The target is toxin YhaV from Acidobacteriota.

Target sequence: MVVNGWRLFAHRLFTQQLERLTSQVEALAAKDPEDYRNQPATKLLATIRRYIMEIIPKDPNAAEFRQGNTLGPDNRHWFRAKFHDRYRLFYRFSSHDKLIIYAWVNDEDSLRKAGSRTDPYAIFRNMLVSGSPPSSLDQLLRVSKEMPQTDTGFVSRPQEGKTKREARRKT

Starting minibinder: QSAKKILNIFLEDAAENIKPRKNLKGLPEAAKQLIRMYSKDLTEKDKKEAREKVRAVVRKFRRSQ

Predicted structure:
């Protein structure tokens, strides 16, 4: 997937986090198709998709995405988006190779709170020290996949048979 | 289920990208934090298995030194 000349990649961790969140939203939609859009998980998924597909690719080097030394002095090449006050989505990019790699995002059980052991910076810093995601660009790319084109999406492809709308209308 | 898959991917990547001094420091703490983060969706068996995988990785590195 290419947006504003940037090739968009997702680390395996981020891909699974998106699949998990999407499955949660699909379950909410199946349970209550008239109200699921008001649920926090649905709003979070929509915001994450807007950041990774629109906002970050406009300028991944924007000053608002720089975290400085919060992940430690060796990790300044990691950036993050802030949304919904207490969420952090971590990524890096290469201007030379014109690519963005989305690596990890926190959830409601790891909200931003300075000094907390479940603070997203505390978690992601320890993950980086552990080697997952890998810090070198080459190693990171080897465990990442280019995101599919928008017409196929991460979690759903256009259905060539019966549509999900027809199935949902019968429930 | 999906929480277990995320945790396993983390542990697989950490094990594959092992650099002895970094992994021995960060891996136990990151695993604790991720187990806590996903605690509602992990069984006690899942948590136990993850902790044992961390110990196995750490033990392997200590023996190779």

Every structure and binding outcome here comes from computation, and none has been measured.

What happens on changing the binder's asparagine 17 to tryptophan, lysine 19 to serine and leucine 34 to isoleucine?

Prediction: The modelled interface deteriorates sharply, so the starting design remains the template for further changes. In helix 1, Trp17 reaches the target's Gln139 and Arg142 but gives up asparagine's hydrogen bond to the Gly131 backbone. In helix 2, Ile34 only grazes the target's Met127, against which leucine rests. Position 19 has little contact to lose.

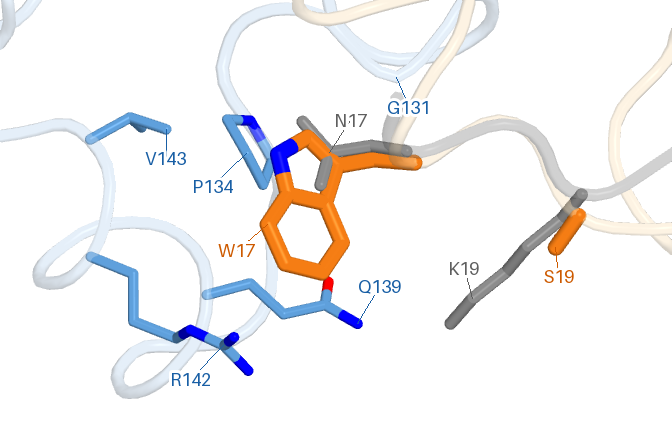
Asparagine 17 to tryptophan and lysine 19 to serine near the target's Gly131, Pro134 and Gln139, with old side chains gray, new ones orange and target residues blue. Dashes in these pictures mark polar contacts in a single prediction; the text counts only contacts that most of the models share.

How does the binder fare with isoleucine 9 to serine and glycine 26 to alanine?

Prediction: The modelled interface improves, and this mutant becomes the template. Ser9, in helix 1, trades packing on the target's Leu13 and Gln16 for hydrogen bonds with Arg12 and Gln16. Ala26 meets the target's Val129 and bonds through its backbone to Ser130. Alanine also favors helices more than glycine does, which may steady helix 2.

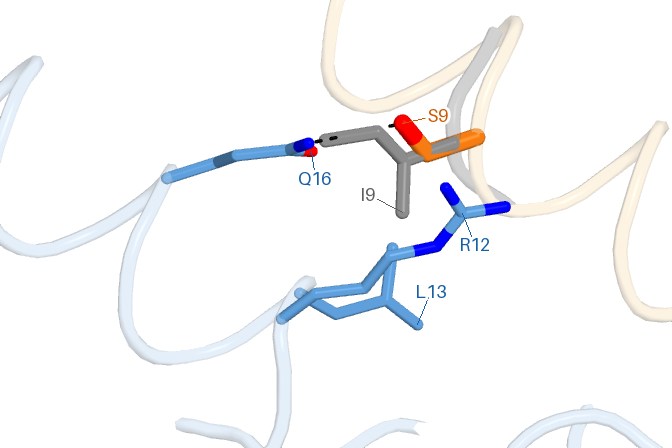
Isoleucine 9 to serine beside the target's Arg12, Leu13 and Gln16.

What follows from isoleucine 6 to glutamine with alanine 30 to glutamine?

Prediction: The pair is very damaging, with no reliable placement of the binder. In the template, Ile6 lies against the target's Gln16 and Gln17, and Ala30 against its Asn126 and Met127. Long polar side chains may fit poorly in these close quarters.

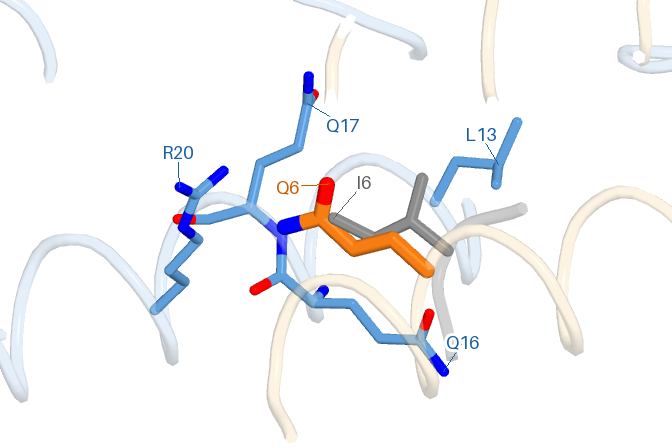
Isoleucine 6 to glutamine near the target's Gln16, Gln17 and Arg20.

What about alanine 3 to glutamate and serine 9 to tryptophan?

Prediction: The modelled interface deteriorates, and the template stays. Glu3 gains a salt bridge with the target's Arg20, but Trp9 lies on Arg12 and Gln16 without serine's hydrogen bonds. The binder's Lys5 also loses a salt bridge with the target's Glu19. The large ring may be too bulky here.

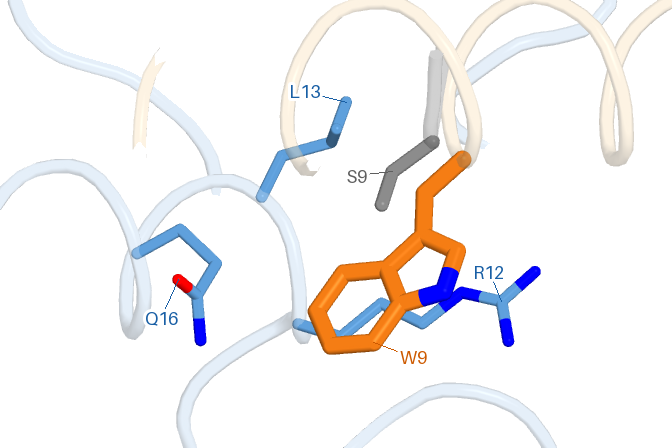
Serine 9 to tryptophan beside the target's Arg12 and Gln16.

How does helix 2 respond to glutamate 29 to lysine and glutamine 33 to arginine?

Prediction: These changes are damaging. Lys29 forfeits glutamate's salt bridge with the target's Arg117. Arg33 keeps a hydrogen bond to the Arg117 backbone but loses the one to the target's Asn126. Added positive charge near an arginine is a plausible further cost.

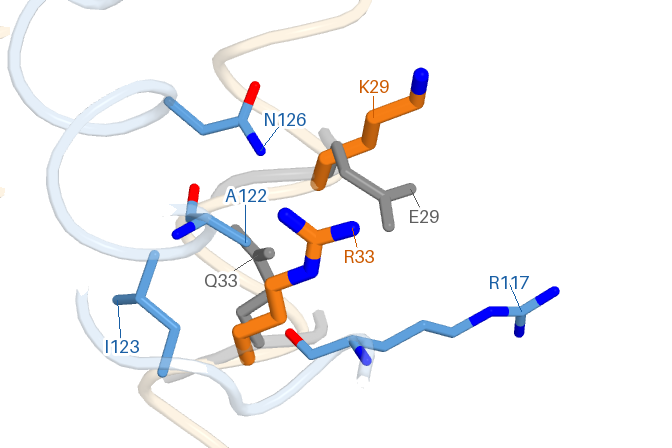
Glutamate 29 to lysine and glutamine 33 to arginine near the target's Arg117 and Asn126.

What is the effect of serine 9 to leucine and leucine 27 to tyrosine?

Prediction: The combination is advantageous and becomes the template. Leu9 drops serine's hydrogen bonds and packs against the target's Arg12 and Leu13, a natural hydrophobic partner. Tyr27 meets the target's Ser130 much as leucine does. Elsewhere, the binder's Ser2 and Gln33 gain hydrogen bonds while other polar contacts lapse, so no one contact accounts for the gain.

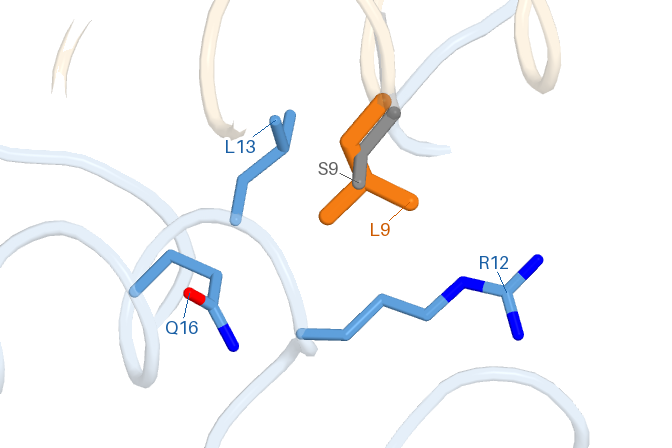
Serine 9 to leucine beside the target's Arg12 and Leu13.

Where do lysine 5 to glutamate, asparagine 23 to glutamine and methionine 37 to alanine lead?

Prediction: The modelled interface deteriorates greatly, and the pose becomes uncertain. In the template, Lys5 touches the target's Gln16, and Asn23 bonds to its Val129 backbone. Met37, in helix 2, spreads across the target's Trp104, Asn106, Asp107 and Ser110. Alanine is probably too short to cover that patch, though all three changes may contribute.

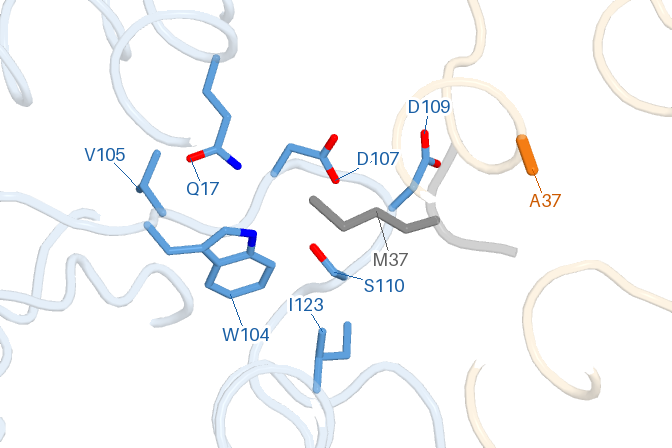
Methionine 37 to alanine, laid onto the template's pose, near the target's Trp104, Asp107 and Ser110.

What comes of leucine 34 to tyrosine and lysine 40 to phenylalanine?

Prediction: This mutant is severely damaging, yielding no trustworthy complex. The template's Leu34 nestles against the target's Ile123 and Met127, where tyrosine may not fit. Lys40, in the loop after helix 2, forms a salt bridge with the target's Asp109 that phenylalanine cannot make.

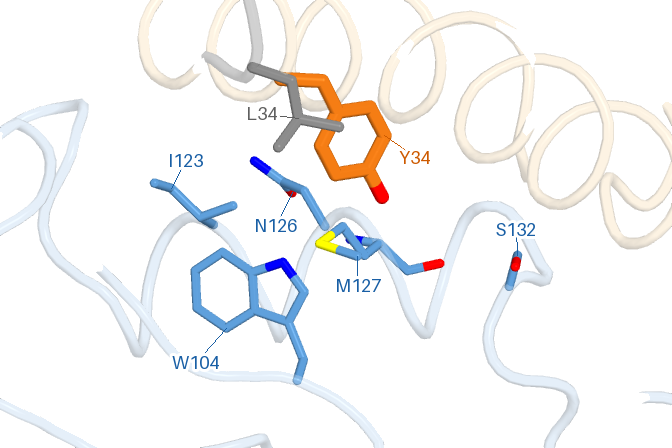
Leucine 34 to tyrosine, laid onto the template's pose, near the target's Ile123 and Met127.

And phenylalanine 10 to glycine with aspartate 13 to tyrosine?

Prediction: The damage is large, and the binder's position is unresolved. Glycine removes the helix 1 ring that rests on the target's Leu13, Met127, Ser130 and Ser132, probably leaving a cavity. Tyrosine removes the charge that pairs with the target's Arg12.

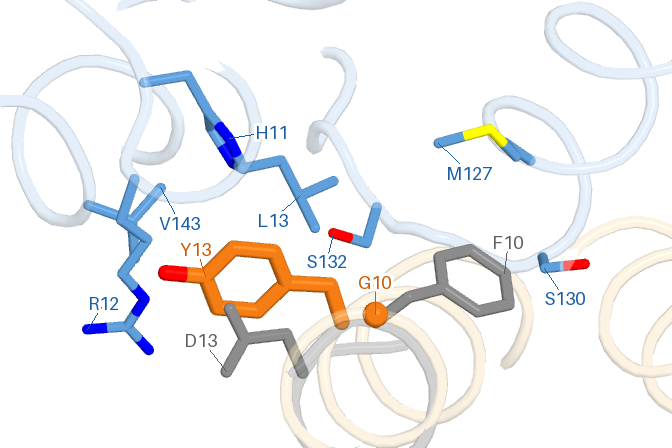
Phenylalanine 10 to glycine and aspartate 13 to tyrosine, laid onto the template's pose, near the target's Arg12, Leu13 and Met127.

How do alanine 14 to valine and aspartate 41 to phenylalanine affect the complex?

Prediction: The modelled interface deteriorates markedly. Phe41, in the loop, loses aspartate's salt bridge with the target's Arg20. Val14 still touches the target's Ser130, but the binder's nearby Asn17 lets go of the target's Gly131, perhaps displaced by the branched side chain.

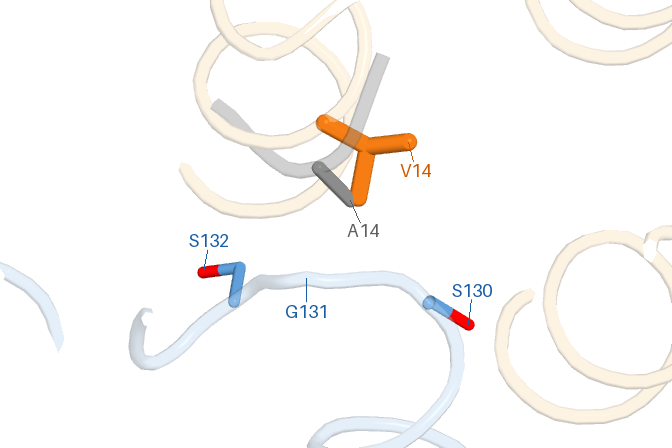
Alanine 14 to valine beside the target's Ser130, Gly131 and Ser132.

What results from proline 20 to threonine, lysine 22 to glutamate and lysine 32 to arginine?

Prediction: The modelled interface improves, and all three changes enter the template. Glu22 settles against the target's Val129, which lysine only brushes. Arg32 makes no lasting contact, whereas Lys32 sits near the like-charged Arg117 of the target, so repulsion may ease. Loop position 20 has no stable contact before or after, and the interface does not explain its role.

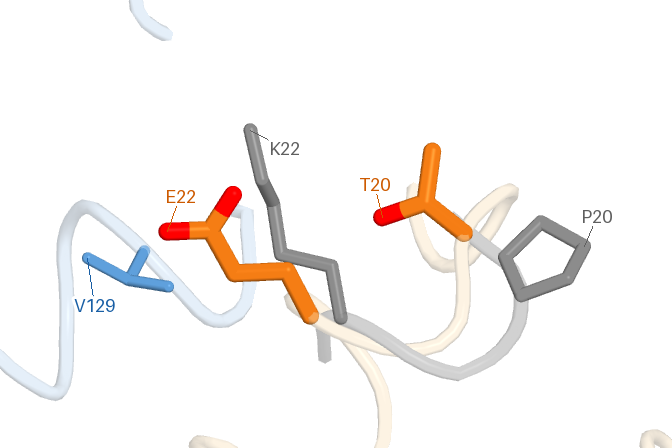
Lysine 22 to glutamate and proline 20 to threonine, shown with the target's Val129.

How does a mutant with alanine 14 to glycine and glutamine 33 to lysine compare?

Prediction: The pair is damaging. Gly14 largely loses touch with the target's Ser130. Lys33 still bonds to the target's Asn126 but loses glutamine's hydrogen bonds to the Arg117 and Ala122 backbone. A neutral amide seems to suit this site better than either positive side chain.

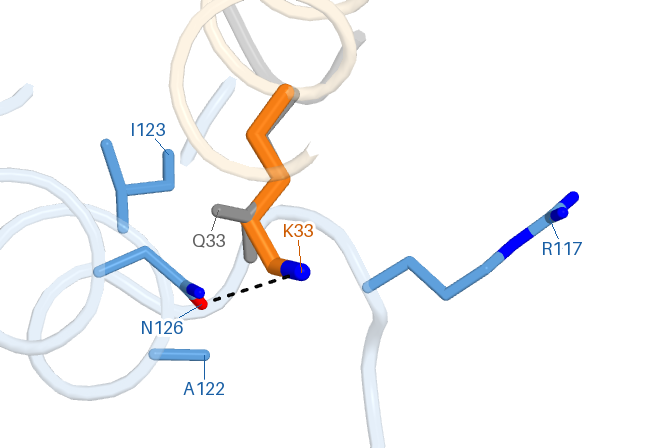
Glutamine 33 to lysine among the target's Arg117, Ala122, Ile123 and Asn126.

What if the changes are phenylalanine 10 to leucine, glutamate 29 to alanine and leucine 34 to isoleucine?

Prediction: The modelled interface deteriorates badly, with no dependable pose. The template's Phe10 and Leu34 both contact the target's Met127, while Glu29 leans on its Asn126. Positions 10 and 34 stay hydrophobic, which suggests that shape matters too, although the change at 29 may share the blame.

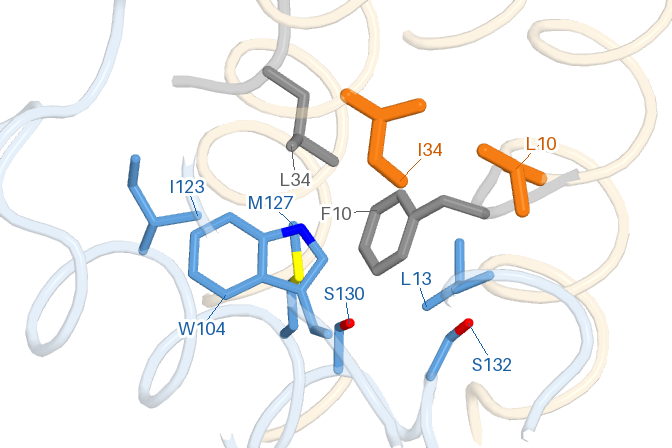
Phenylalanine 10 to leucine and leucine 34 to isoleucine near the target's Leu13, Ile123 and Met127.

What do glutamate 22 to histidine, leucine 34 to lysine and lysine 40 to alanine do?

Prediction: Together they are highly damaging, and no convincing complex emerges. In the template's pose, Lys34 would bring a charge against the target's nonpolar Ile123 and Met127. Ala40 cannot pair with the target's Asp109, and His22 replaces the glutamate resting on its Val129.

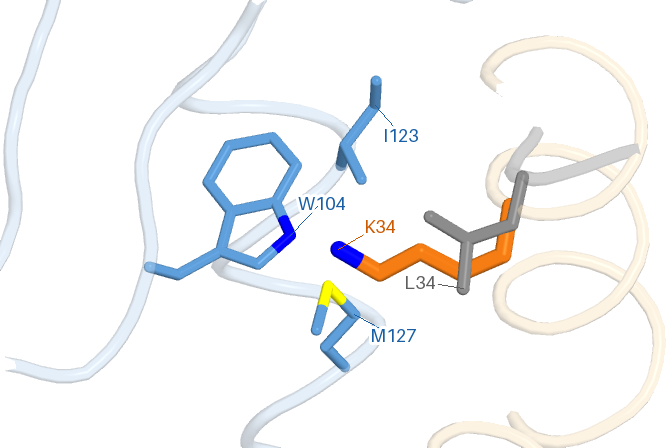
Leucine 34 to lysine, laid onto the template's pose, near the target's Trp104, Ile123 and Met127.

What is the outcome of leucine 9 to isoleucine and tyrosine 27 to phenylalanine?

Prediction: The modelled interface deteriorates, so the template stands. Ile9 keeps the target's Arg12 and Leu13 and adds Gln16, while Phe27 still meets its Ser130. The binder's Phe10, however, slips off the target's Leu13, and Ser2 loses its bond to Arg20. A subtle shift of helix 1 is possible, but the contacts give no clear cause.

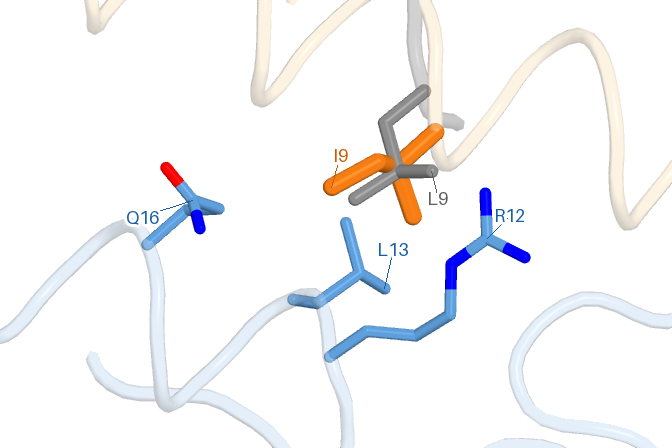
Leucine 9 to isoleucine beside the target's Arg12, Leu13 and Gln16.

How about phenylalanine 10 to methionine and glutamate 22 to glycine?

Prediction: The mutant is strongly damaging, and its docking is in doubt. Flexible methionine may not reproduce the flat ring's fit against the target's Leu13, Met127 and Ser132. Glycine removes the side chain touching the target's Val129 and could loosen helix 2.

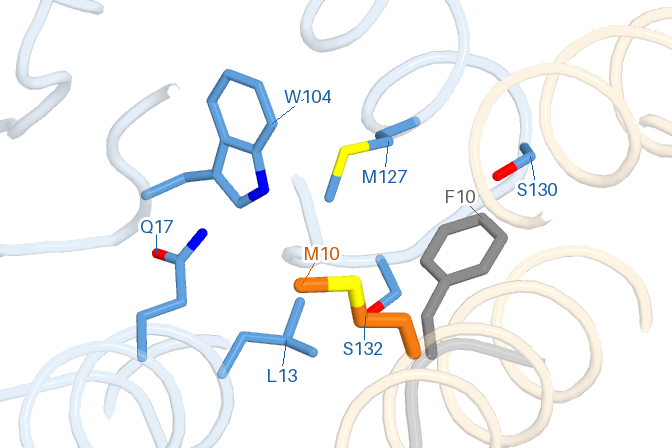
Phenylalanine 10 to methionine, laid onto the template's pose, near the target's Leu13, Met127 and Ser132.

What happens with alanine 26 to aspartate and arginine 36 to phenylalanine?

Prediction: The modelled interface deteriorates steeply. Phe36 stays on the target's Thr118 and removes a like charge near its Arg117. Asp26, however, puts a charge against the target's Val129 and exchanges contact with Ser130 for Asn126. The binder's Phe10 and Leu34 lose the target's Leu13 and Ile123, respectively, suggesting that the disturbance spreads.

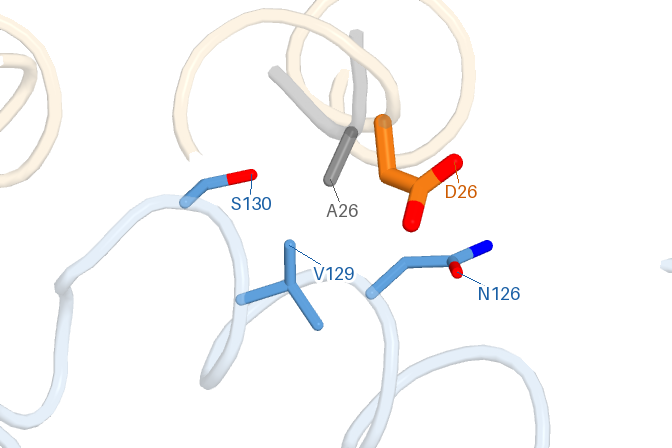
Alanine 26 to aspartate beside the target's Asn126, Val129 and Ser130.

The best design overall carries isoleucine 9 to leucine, proline 20 to threonine, lysine 22 to glutamate, glycine 26 to alanine, leucine 27 to tyrosine and lysine 32 to arginine. Its modelled interface is confident and greatly improved over the start.

Final sequence: QSAKKILNLFLEDAAENIKTRENLKAYPEAARQLIRMYSKDLTEKDKKEAREKVRAVVRKFRRSQ

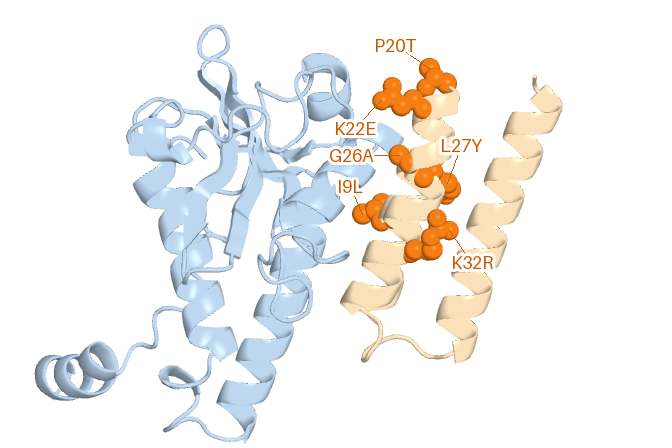
The final complex, with the target pale blue, the binder pale orange and side chains that differ from the start as orange spheres.

Every mutant combines changes, so preferences at single positions are inferences. The predictions favor a closely fitted hydrophobic center on the binder: Phe10 and Leu34 against the target's Met127, Leu9 against its Leu13, Ile6 along its Gln16 and Gln17, and Met37 over its Trp104. They favor alanine at binder positions 14, 26 and 30, close to the target's stretch from Asn126 to Ser130.

Around that center, they favor the binder's neutral amides Asn17, Asn23 and Gln33 for hydrogen bonds to the target's backbone. They also favor complementary charges, with the binder's Asp13, Asp41 and Lys40 facing the target's Arg12, Arg20 and Asp109, respectively. They disfavor replacing Phe10 or Leu34 even with similar residues, enlarging those alanines, removing those salt bridges, and placing positive charge at binder positions 29 and 33 near the target's Arg117.